# Mutating a minibinder against an MqsR family toxin

The target was a bacterial MqsR family toxin from a type II toxin-antitoxin system.

Target sequence: MGATYDLGLIKSLVAQNRYLITKSAMQTALEIGFDDVDIIECIVEELAESHFYKTMPAIMAKAVGLWQDVYRIYFRSQHVYLKLQINAQTKAVIISFKEDTSLH

Starting binder sequence: SPKMSNKELAKEFEKFKKEMQKNYPADFEVFRAYFETIIKSLKEGKSLKYVMMLLEGLLENMKGQPYLPKEVKDKLKEFMKAVKASM

Predicted complex (target, then binder):
């Protein structure tokens, strides 16, 4: 089972400056040495379908129609946990960009 | 502890939605589906028990955003108290 949101579309939206970075994603990225330019480069240039980990339902996902895709990628010597969605305004939303502390 | 109608609750929640959209637009977009569904449910006359379940889901989802300001979660909790008082 693949991602809920087409990665090619996510990359296109980000490249067209049609994205939003949450306060949490920005802050946790900074904590591991990445600014917004780095986040964008990671998504546009490096992220691939092979990095797809899972789709996470939001709590009450069926009632609200909200699903979020998780990617895991080794980017510039960091293990990164990345969570994405496309919103109703057709913008990519970078929900999480943080150190991947998973036990895999 | 005033009791509010579903329509009054919807108007109050619309104010919260607009405030969040203005002040925290990226964070708002994570939760837009919750905001829209809660307002729709209130306007359609769904039970306040069902609306409370959606609000609890929203609050729990907001806890997954550690840098979302505390004031946002506090305002949501205040609205949830108003819903409880109206049940």
């Amino acid at each position: 089972m693949g991602a809920t949101y087409d990665l090619g579309l996510i990359k296109s939206l980000v490249a067209q400056n049609r994205y939003l970075i949450t306060k949490s994603a920005m802050q946790t990225a900074l904590e591991i040495g990445f600014d917004d330019v780095d986040i964008i480069e990671c998504i546009v240039e490096e992220l691939a379908e092979s990095h797809f980990y899972k789709t996470m339902p939001a709590i009450m996902a069926k009632a609200v129609g909200l699903w979020q895709d998780v990617y895991r990628i080794y980017f510039r010597s960091q293990h990164v946990y990345l969570k994405l969605q496309i919103n109703a305004q057709t913008k990519a939303v970078i929900i999480s960009f943080k150190e991947d502390t998973s036990l895999h | 502890s005033p009791k509010m109608s579903n329509k009054e609750l919807a108007k109050e929640f619309e104010k919260f939605k607009k405030e969040m959209q203005k002040n925290y637009p990226a964070d708002f977009e994570v939760f837009r589906a919750y905001f829209e569904t809660i307002i729709k449910s209130l306007k359609e006359g769904k039970s306040l028990k069902y609306v409370m379940m959606l609000l609890e889901g929203l609050l729990e989802n907001m806890k997954g955003q550690p840098y979302l300001p505390k004031e946002v979660k506090d305002k949501l909790k205040e609205f949830m108290k108003a819903v409880k008082a109206s049940m």

All structures here were predicted, and every binding outcome was computed from them rather than measured.

## 1. V30I

Predicted binding of the V30I mutant showed a large loss relative to the starting design. Val30, on the binder's second helix, had rested against target Ile95, whereas the mutant could not be placed on the target with confidence. Isoleucine is only one carbon larger, which suggested a site with little room to spare.

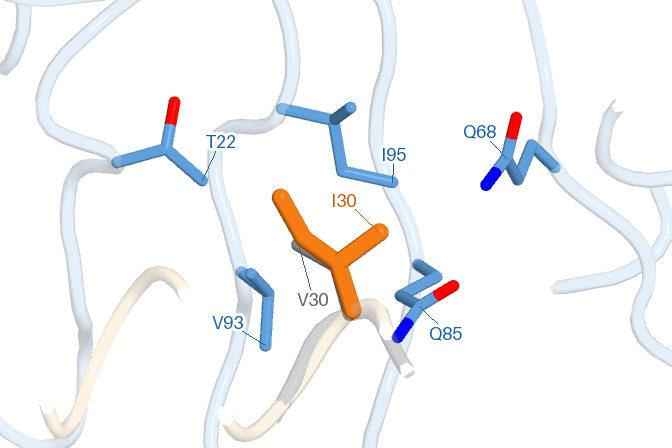
V30I near target Thr22, Gln85 and Ile95, with the old side chain in gray, the new one in orange and target residues in blue. Dashes in these pictures mark polar contacts in a single prediction; the discussion ignores those that don't recur across predictions.

## 2. G57A

The G57A mutant was compared with the starting design, and its predicted binding was judged better. Gly57, on the binder's third helix, had only grazed target Ile59. Alanine packed against both Ile59 and Met60, and binder Asp27 gained packing with target Lys23. The added methyl probably filled a small hydrophobic gap and may also have steadied the helix. This mutant became the working design.

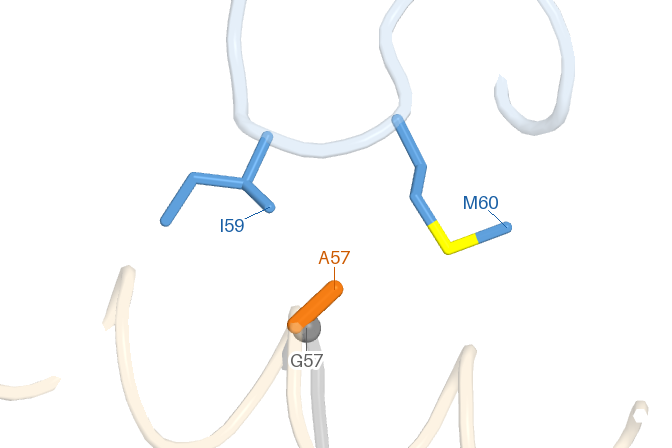
G57A beside target Ile59 and Met60.

## 3. T37L/P66L

T37L/P66L was predicted to leave the binder holding the target less tightly than the working design did. On the second helix, Leu37 kept threonine's contact with target Val64 and also reached Ala63. In the loop after the third helix, Leu66 traded proline's packing against target Ser24 for a backbone hydrogen bond. Binder Asp27 and Pro69 both stopped packing against target Lys23, so the loop may have shifted, although neither mutation was tested alone.

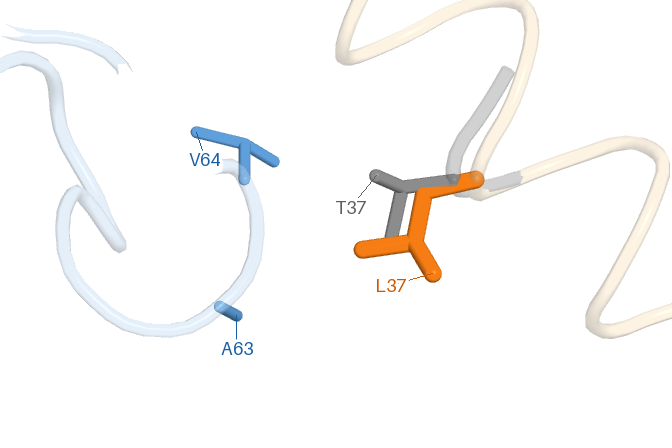
T37L beside target Ala63 and Val64.

## 4. P66S

The binder with P66S fell far short of the working design in predicted binding. Like leucine before it, serine made a backbone hydrogen bond to target Ser24 in place of proline's packing, and binder Asp27 and Pro69 again lost their packing with target Lys23. The repeated pattern suggested that proline's rigid ring held the loop in a shape suited to this target helix.

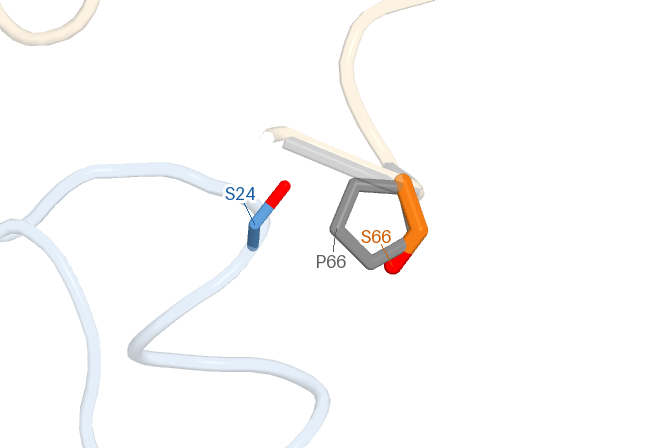
P66S next to target Ser24.

## 5. D27W/Q65N

The D27W/Q65N mutant was expected to bind much more weakly than the working design. Asp27, on the second helix, had lain against target Thr22 and Lys23 and hydrogen-bonded to the Lys23 backbone. Loop residue Gln65 had hydrogen-bonded to target Thr22 and the Ile95 backbone. The mutant gave no reliable complex. Tryptophan may have been too bulky, or asparagine too short, but their effects could not be separated.

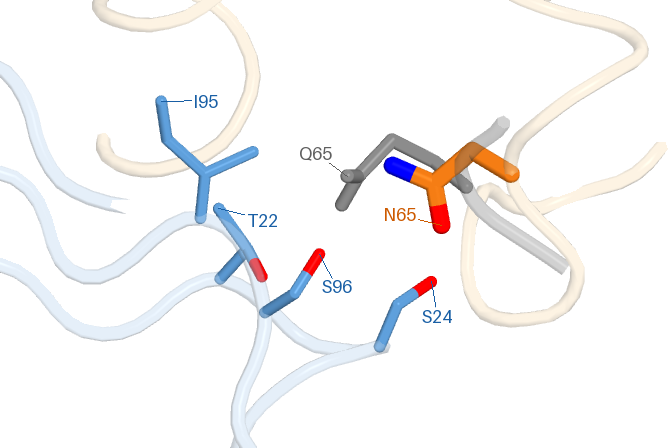
Q65N laid onto the earlier design's pose, with target Thr22, Ser24, Ile95 and Ser96.

## 6. Y67G

When binding was modelled for Y67G, the result was a large loss against the working design. In the binder's loop, Tyr67 had stretched along target Ser24, Gln27, Thr28 and Glu31, with a hydrogen bond to Glu31 and another from its backbone to Ser24. With glycine, no dependable binding mode emerged, probably because a broad contact surface was gone and the loop was more flexible.

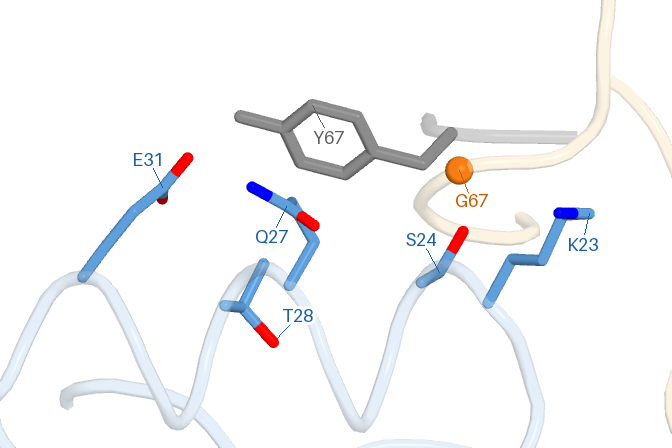
Y67G superimposed on the earlier design's pose, alongside target Ser24, Gln27, Thr28 and Glu31.

## 7. Y67F/P69I

Set against the working design, Y67F/P69I was judged far worse in predicted binding, and its position on the target was uncertain. Phenylalanine kept the ring at binder position 67 but lacked the hydroxyl that could bond to target Glu31. Isoleucine replaced a loop proline that had leaned on target Lys23. The missing hydroxyl, a looser loop or both could have been responsible.

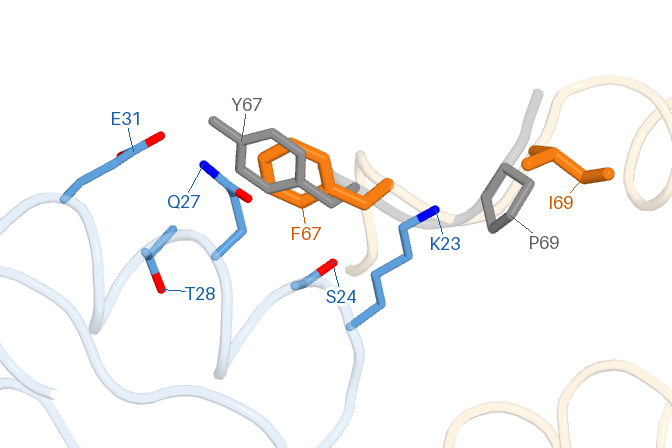
Y67F/P69I with target Lys23, Ser24, Gln27, Thr28 and Glu31.

## 8. P25T/E29L

According to the prediction, P25T/E29L left the binder with a much weaker hold than the working design. Both positions lay on the second helix. Pro25 had made no consistent contact, while Glu29 had packed against target Leu20 and hydrogen-bonded to Asn87 and, through its backbone, to Gln85. The mutant found no convincing placement. Leucine's inability to bond to Asn87 was a plausible cause, though removing the proline could also have altered the helix.

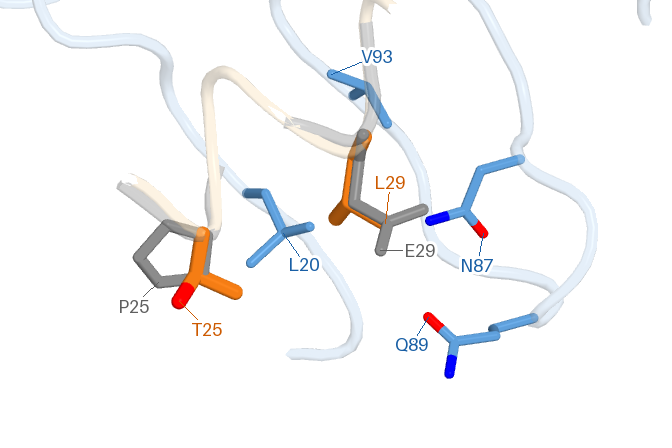
P25T/E29L laid onto the earlier design's pose, near target Leu20, Asn87, Gln89 and Val93.

## 9. Q65H

The binder with Q65H underperformed the working design by a wide margin in computed binding. Gln65 had bridged target Thr22 and the Ile95 backbone with hydrogen bonds while packing against Ser24. Histidine merely brushed Ser24 and Ile95, and neighbouring binder Pro66 lost its packing with Ser24. The ring, although polar, apparently could not reproduce the reach and geometry of glutamine's amide.

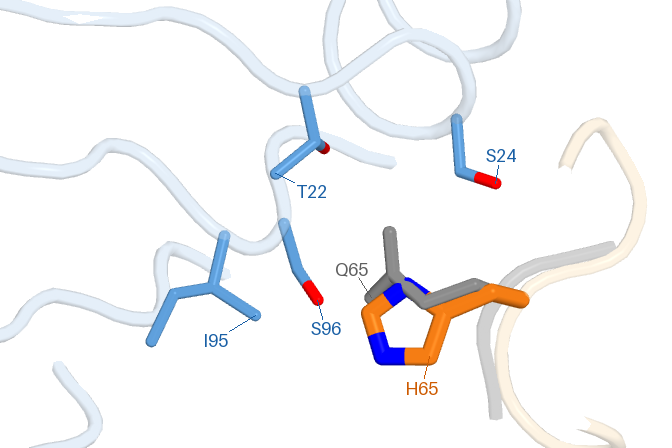
Q65H among target Thr22, Ser24, Ile95 and Ser96.

## 10. Y24D/G64D

The Y24D/G64D mutant was expected to bind more strongly than the working design. In the loop before the binder's second helix, Tyr24 had packed against target Lys23, and Asp24 formed a salt bridge with it instead. At the end of the third helix, Gly64 had lacked a steady partner, and Asp64 paired with target Lys83. Matching these lysines with negative charges probably explained the gain, though neither mutation could be credited alone. Both joined G57A in the working design.

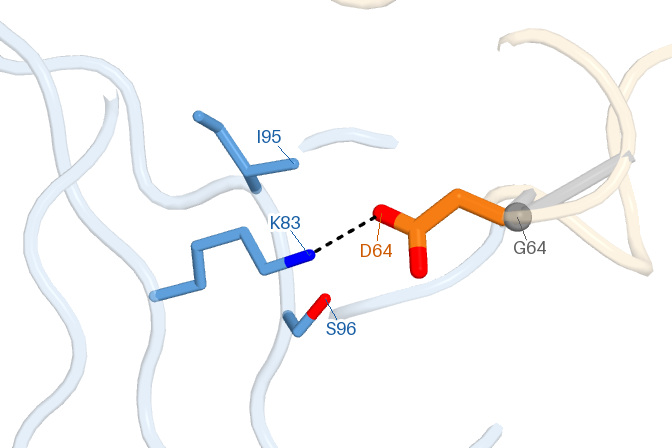
G64D with target Lys83, Ile95 and Ser96.

## 11. V30D

For V30D, modelled binding came out as a large loss relative to the working design. Binder Val30 had made a nonpolar contact with target Ile95, and with aspartate there was no trustworthy complex. Burying a charge against that strand was probably costly. Together with V30I, this suggested that the position needed a side chain both hydrophobic and compact.

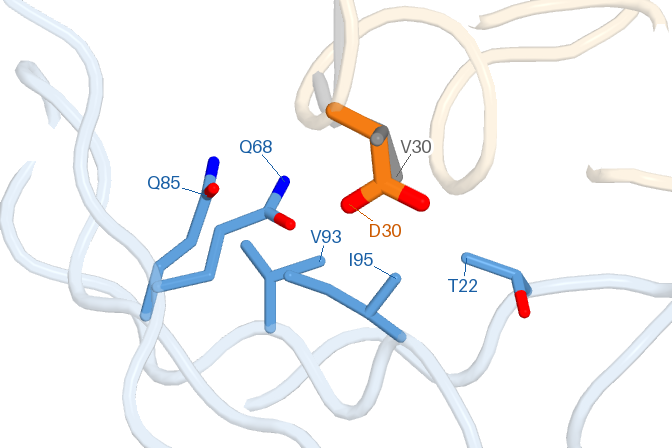
V30D overlaid on the earlier design's pose, near target Thr22, Gln68, Gln85, Val93 and Ile95.

## 12. A26M

A26M was weighed against the working design, and its predicted binding was judged worse. Ala26, early in the second helix, had touched target Leu20, and methionine reached Ile21 as well. Binder Tyr50 and Tyr67 gained contacts with target Met60 and Lys23, respectively. However, binder Asp27 lost its packing with target Thr22 and Lys23, and Pro69 also came away from Lys23. The longer side chain may have nudged the binder out of a better fit.

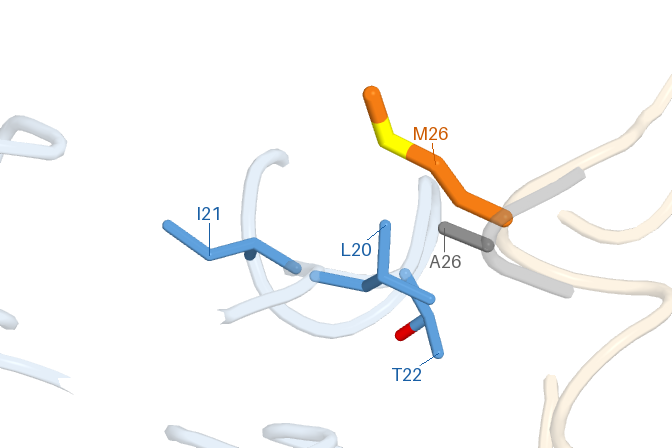
A26M beside target Leu20, Ile21 and Thr22.

## 13. Y67T

Y67T was predicted to leave the binder far less tightly bound than the working design. Threonine contacted target Lys23, Ser24 and Gln27 and hydrogen-bonded to the Ser24 backbone, but it did not reach Thr28 or Glu31 as tyrosine had. Binder Asp27 also lost its packing and its hydrogen bond to the target. As with the earlier mutants at position 67, the result pointed to a need for tyrosine's full length.

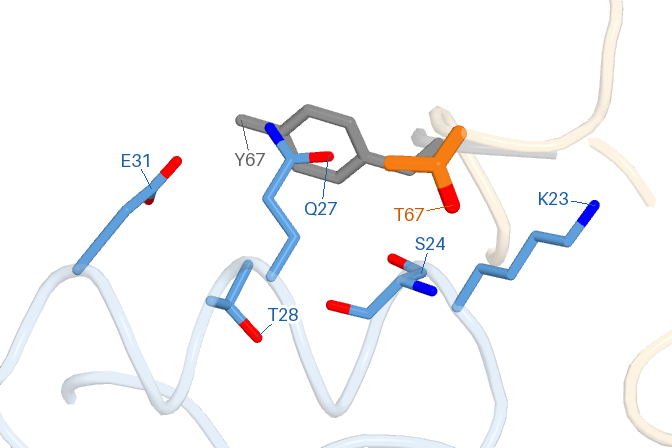
Y67T alongside target Lys23, Ser24, Gln27, Thr28 and Glu31.

## 14. E29Q

The binder with E29Q trailed far behind the working design in predicted binding. Glutamine kept glutamate's packing with target Leu20 and its hydrogen bond to Asn87. The backbone hydrogen bond to target Gln85 disappeared, as did the contact between binder Pro69 and target Lys23. These modest changes did not fully explain so large a drop, and the negative charge itself may have mattered.

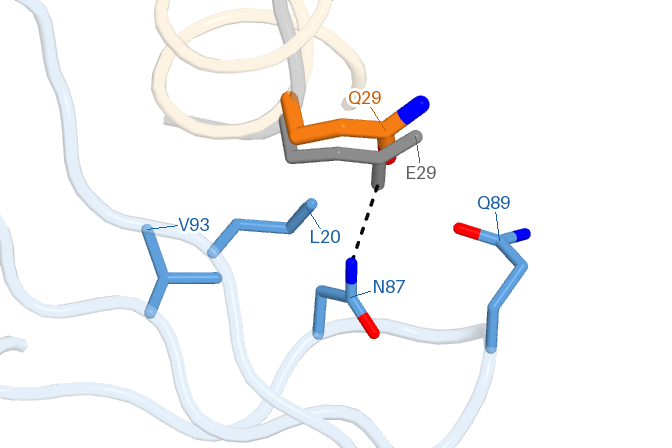
E29Q near target Leu20, Asn87, Gln89 and Val93.

## 15. L68Y

Much weaker binding was expected of L68Y than of the working design. Leu68, in the binder's loop, had only skimmed target Ser24. Tyr68 made a backbone hydrogen bond to that serine, while binder Pro69 lost its contact with target Lys23. The larger ring may have rearranged the loop. As at position 66, a new backbone bond to Ser24 did not signal a better fit.

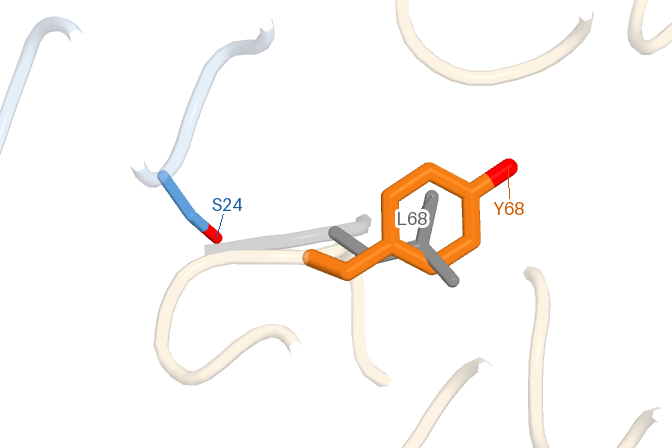
L68Y next to target Ser24.

## 16. N61D

Binding was computed for N61D, and the result was a gain over the working design. Asn61, on the third helix, had hardly reached target Ile59. Aspartate settled against target Ala58 and Ile59 and hydrogen-bonded to the Ile59 backbone, while binder Tyr34 moved its hydrogen bond from that backbone to Met60's. A carboxylate is a good acceptor for a backbone NH, which probably helped secure this target loop. N61D was carried forward.

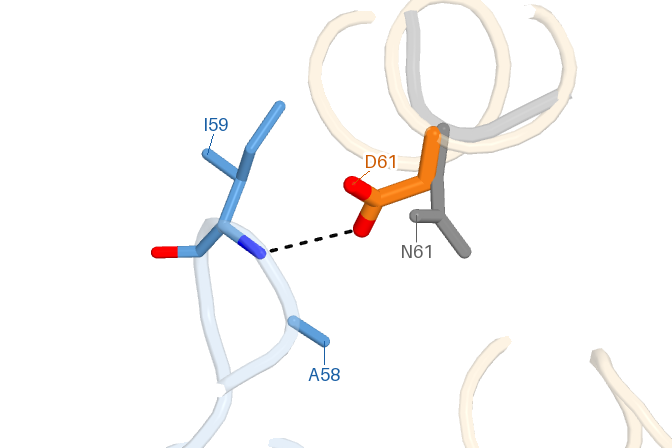
N61D beside target Ala58 and Ile59.

## 17. R32L/D61R

Compared with the updated working design, R32L/D61R was judged far worse in predicted binding. On the second helix, Leu32 gave up arginine's hydrogen bond to target Gln89 and scarcely met Ala88. Arg61 still touched target Ile59 but lost the backbone bond and the Ala58 contact, and it brought a positive charge near Lys83. Binder Ala33 and Thr37 also parted from target Val64. Repulsion and lost hydrogen bonds were both plausible causes, and each mutation's share was unresolved.

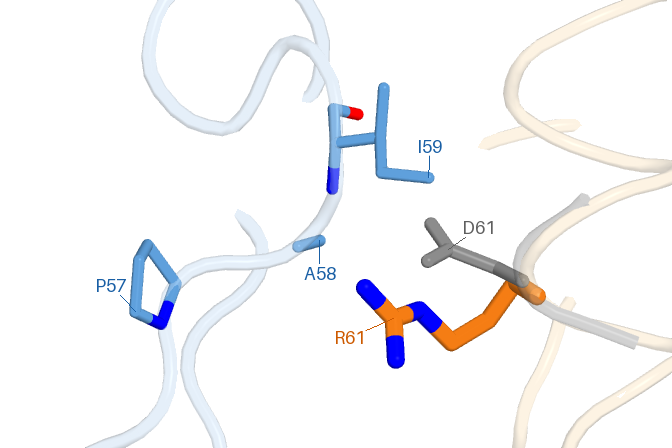
D61R with target Pro57, Ala58 and Ile59.

## 18. A57Y

In the prediction, A57Y left the binder attached much less tightly than the working design. Tyrosine contacted target Ile59 and Met60 just as alanine had, but binder Tyr34 lost its packing with target Ala58. Since alanine had fared better than both glycine and tyrosine, the gap seemed to suit a methyl group and to be crowded by a ring.

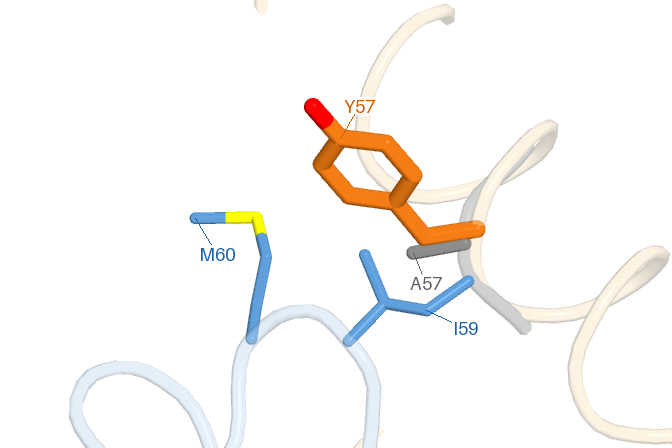
A57Y beside target Ile59 and Met60.

## The final design

The best design carried Y24D/G57A/N61D/G64D. It had a confidently modelled interface and was predicted to bind far better than the starting design.

Final binder sequence: SPKMSNKELAKEFEKFKKEMQKNDPADFEVFRAYFETIIKSLKEGKSLKYVMMLLEALLEDMKDQPYLPKEVKDKLKEFMKAVKASM

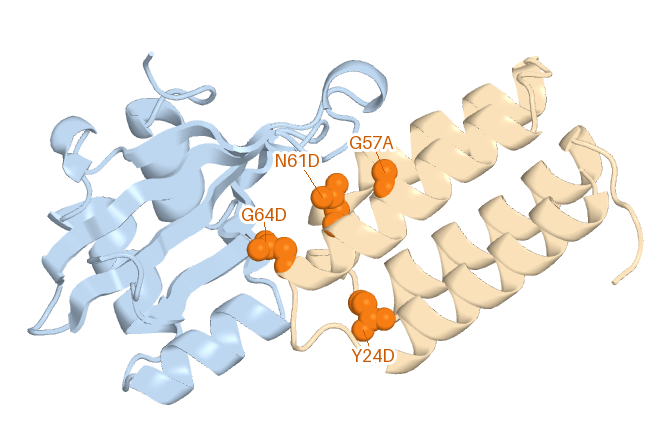
The final complex, with the target in pale blue, the binder in pale orange and the Y24D/G57A/N61D/G64D side chains as orange spheres.

## What this target wanted from a binder

The predictions favored keeping the core of the interface and refining its edges. On the binder's second helix, that meant a compact, hydrophobic Val30 against target Ile95 and an acidic Glu29 by target Leu20 and Asn87. A small Ala26 was preferred to methionine, next to where Asp27 bonded to the backbone of target Lys23. In the loop after the third helix, the favored residues were Gln65 for its bridging hydrogen bonds, Pro66 probably for its shape, and Tyr67 for its reach along the target helix to Glu31.

The predicted gains came from small or acidic side chains. Facing the target loop from Ala58 to Met60, where binder Tyr34 also sat, Ala57 supplied a methyl group and Asp61 a hydrogen-bond acceptor. Binder Asp24 and Asp64, tested only together, complemented target Lys23 and Lys83.

The predictions disfavored extra bulk at binder positions 26, 30 and 68, a ring at 57, a charge at 30 and, less certainly, a positive residue near target Lys83. Even conservative swaps such as V30I and E29Q were costly, and a new contact was no guarantee of better predicted binding when existing ones were lost.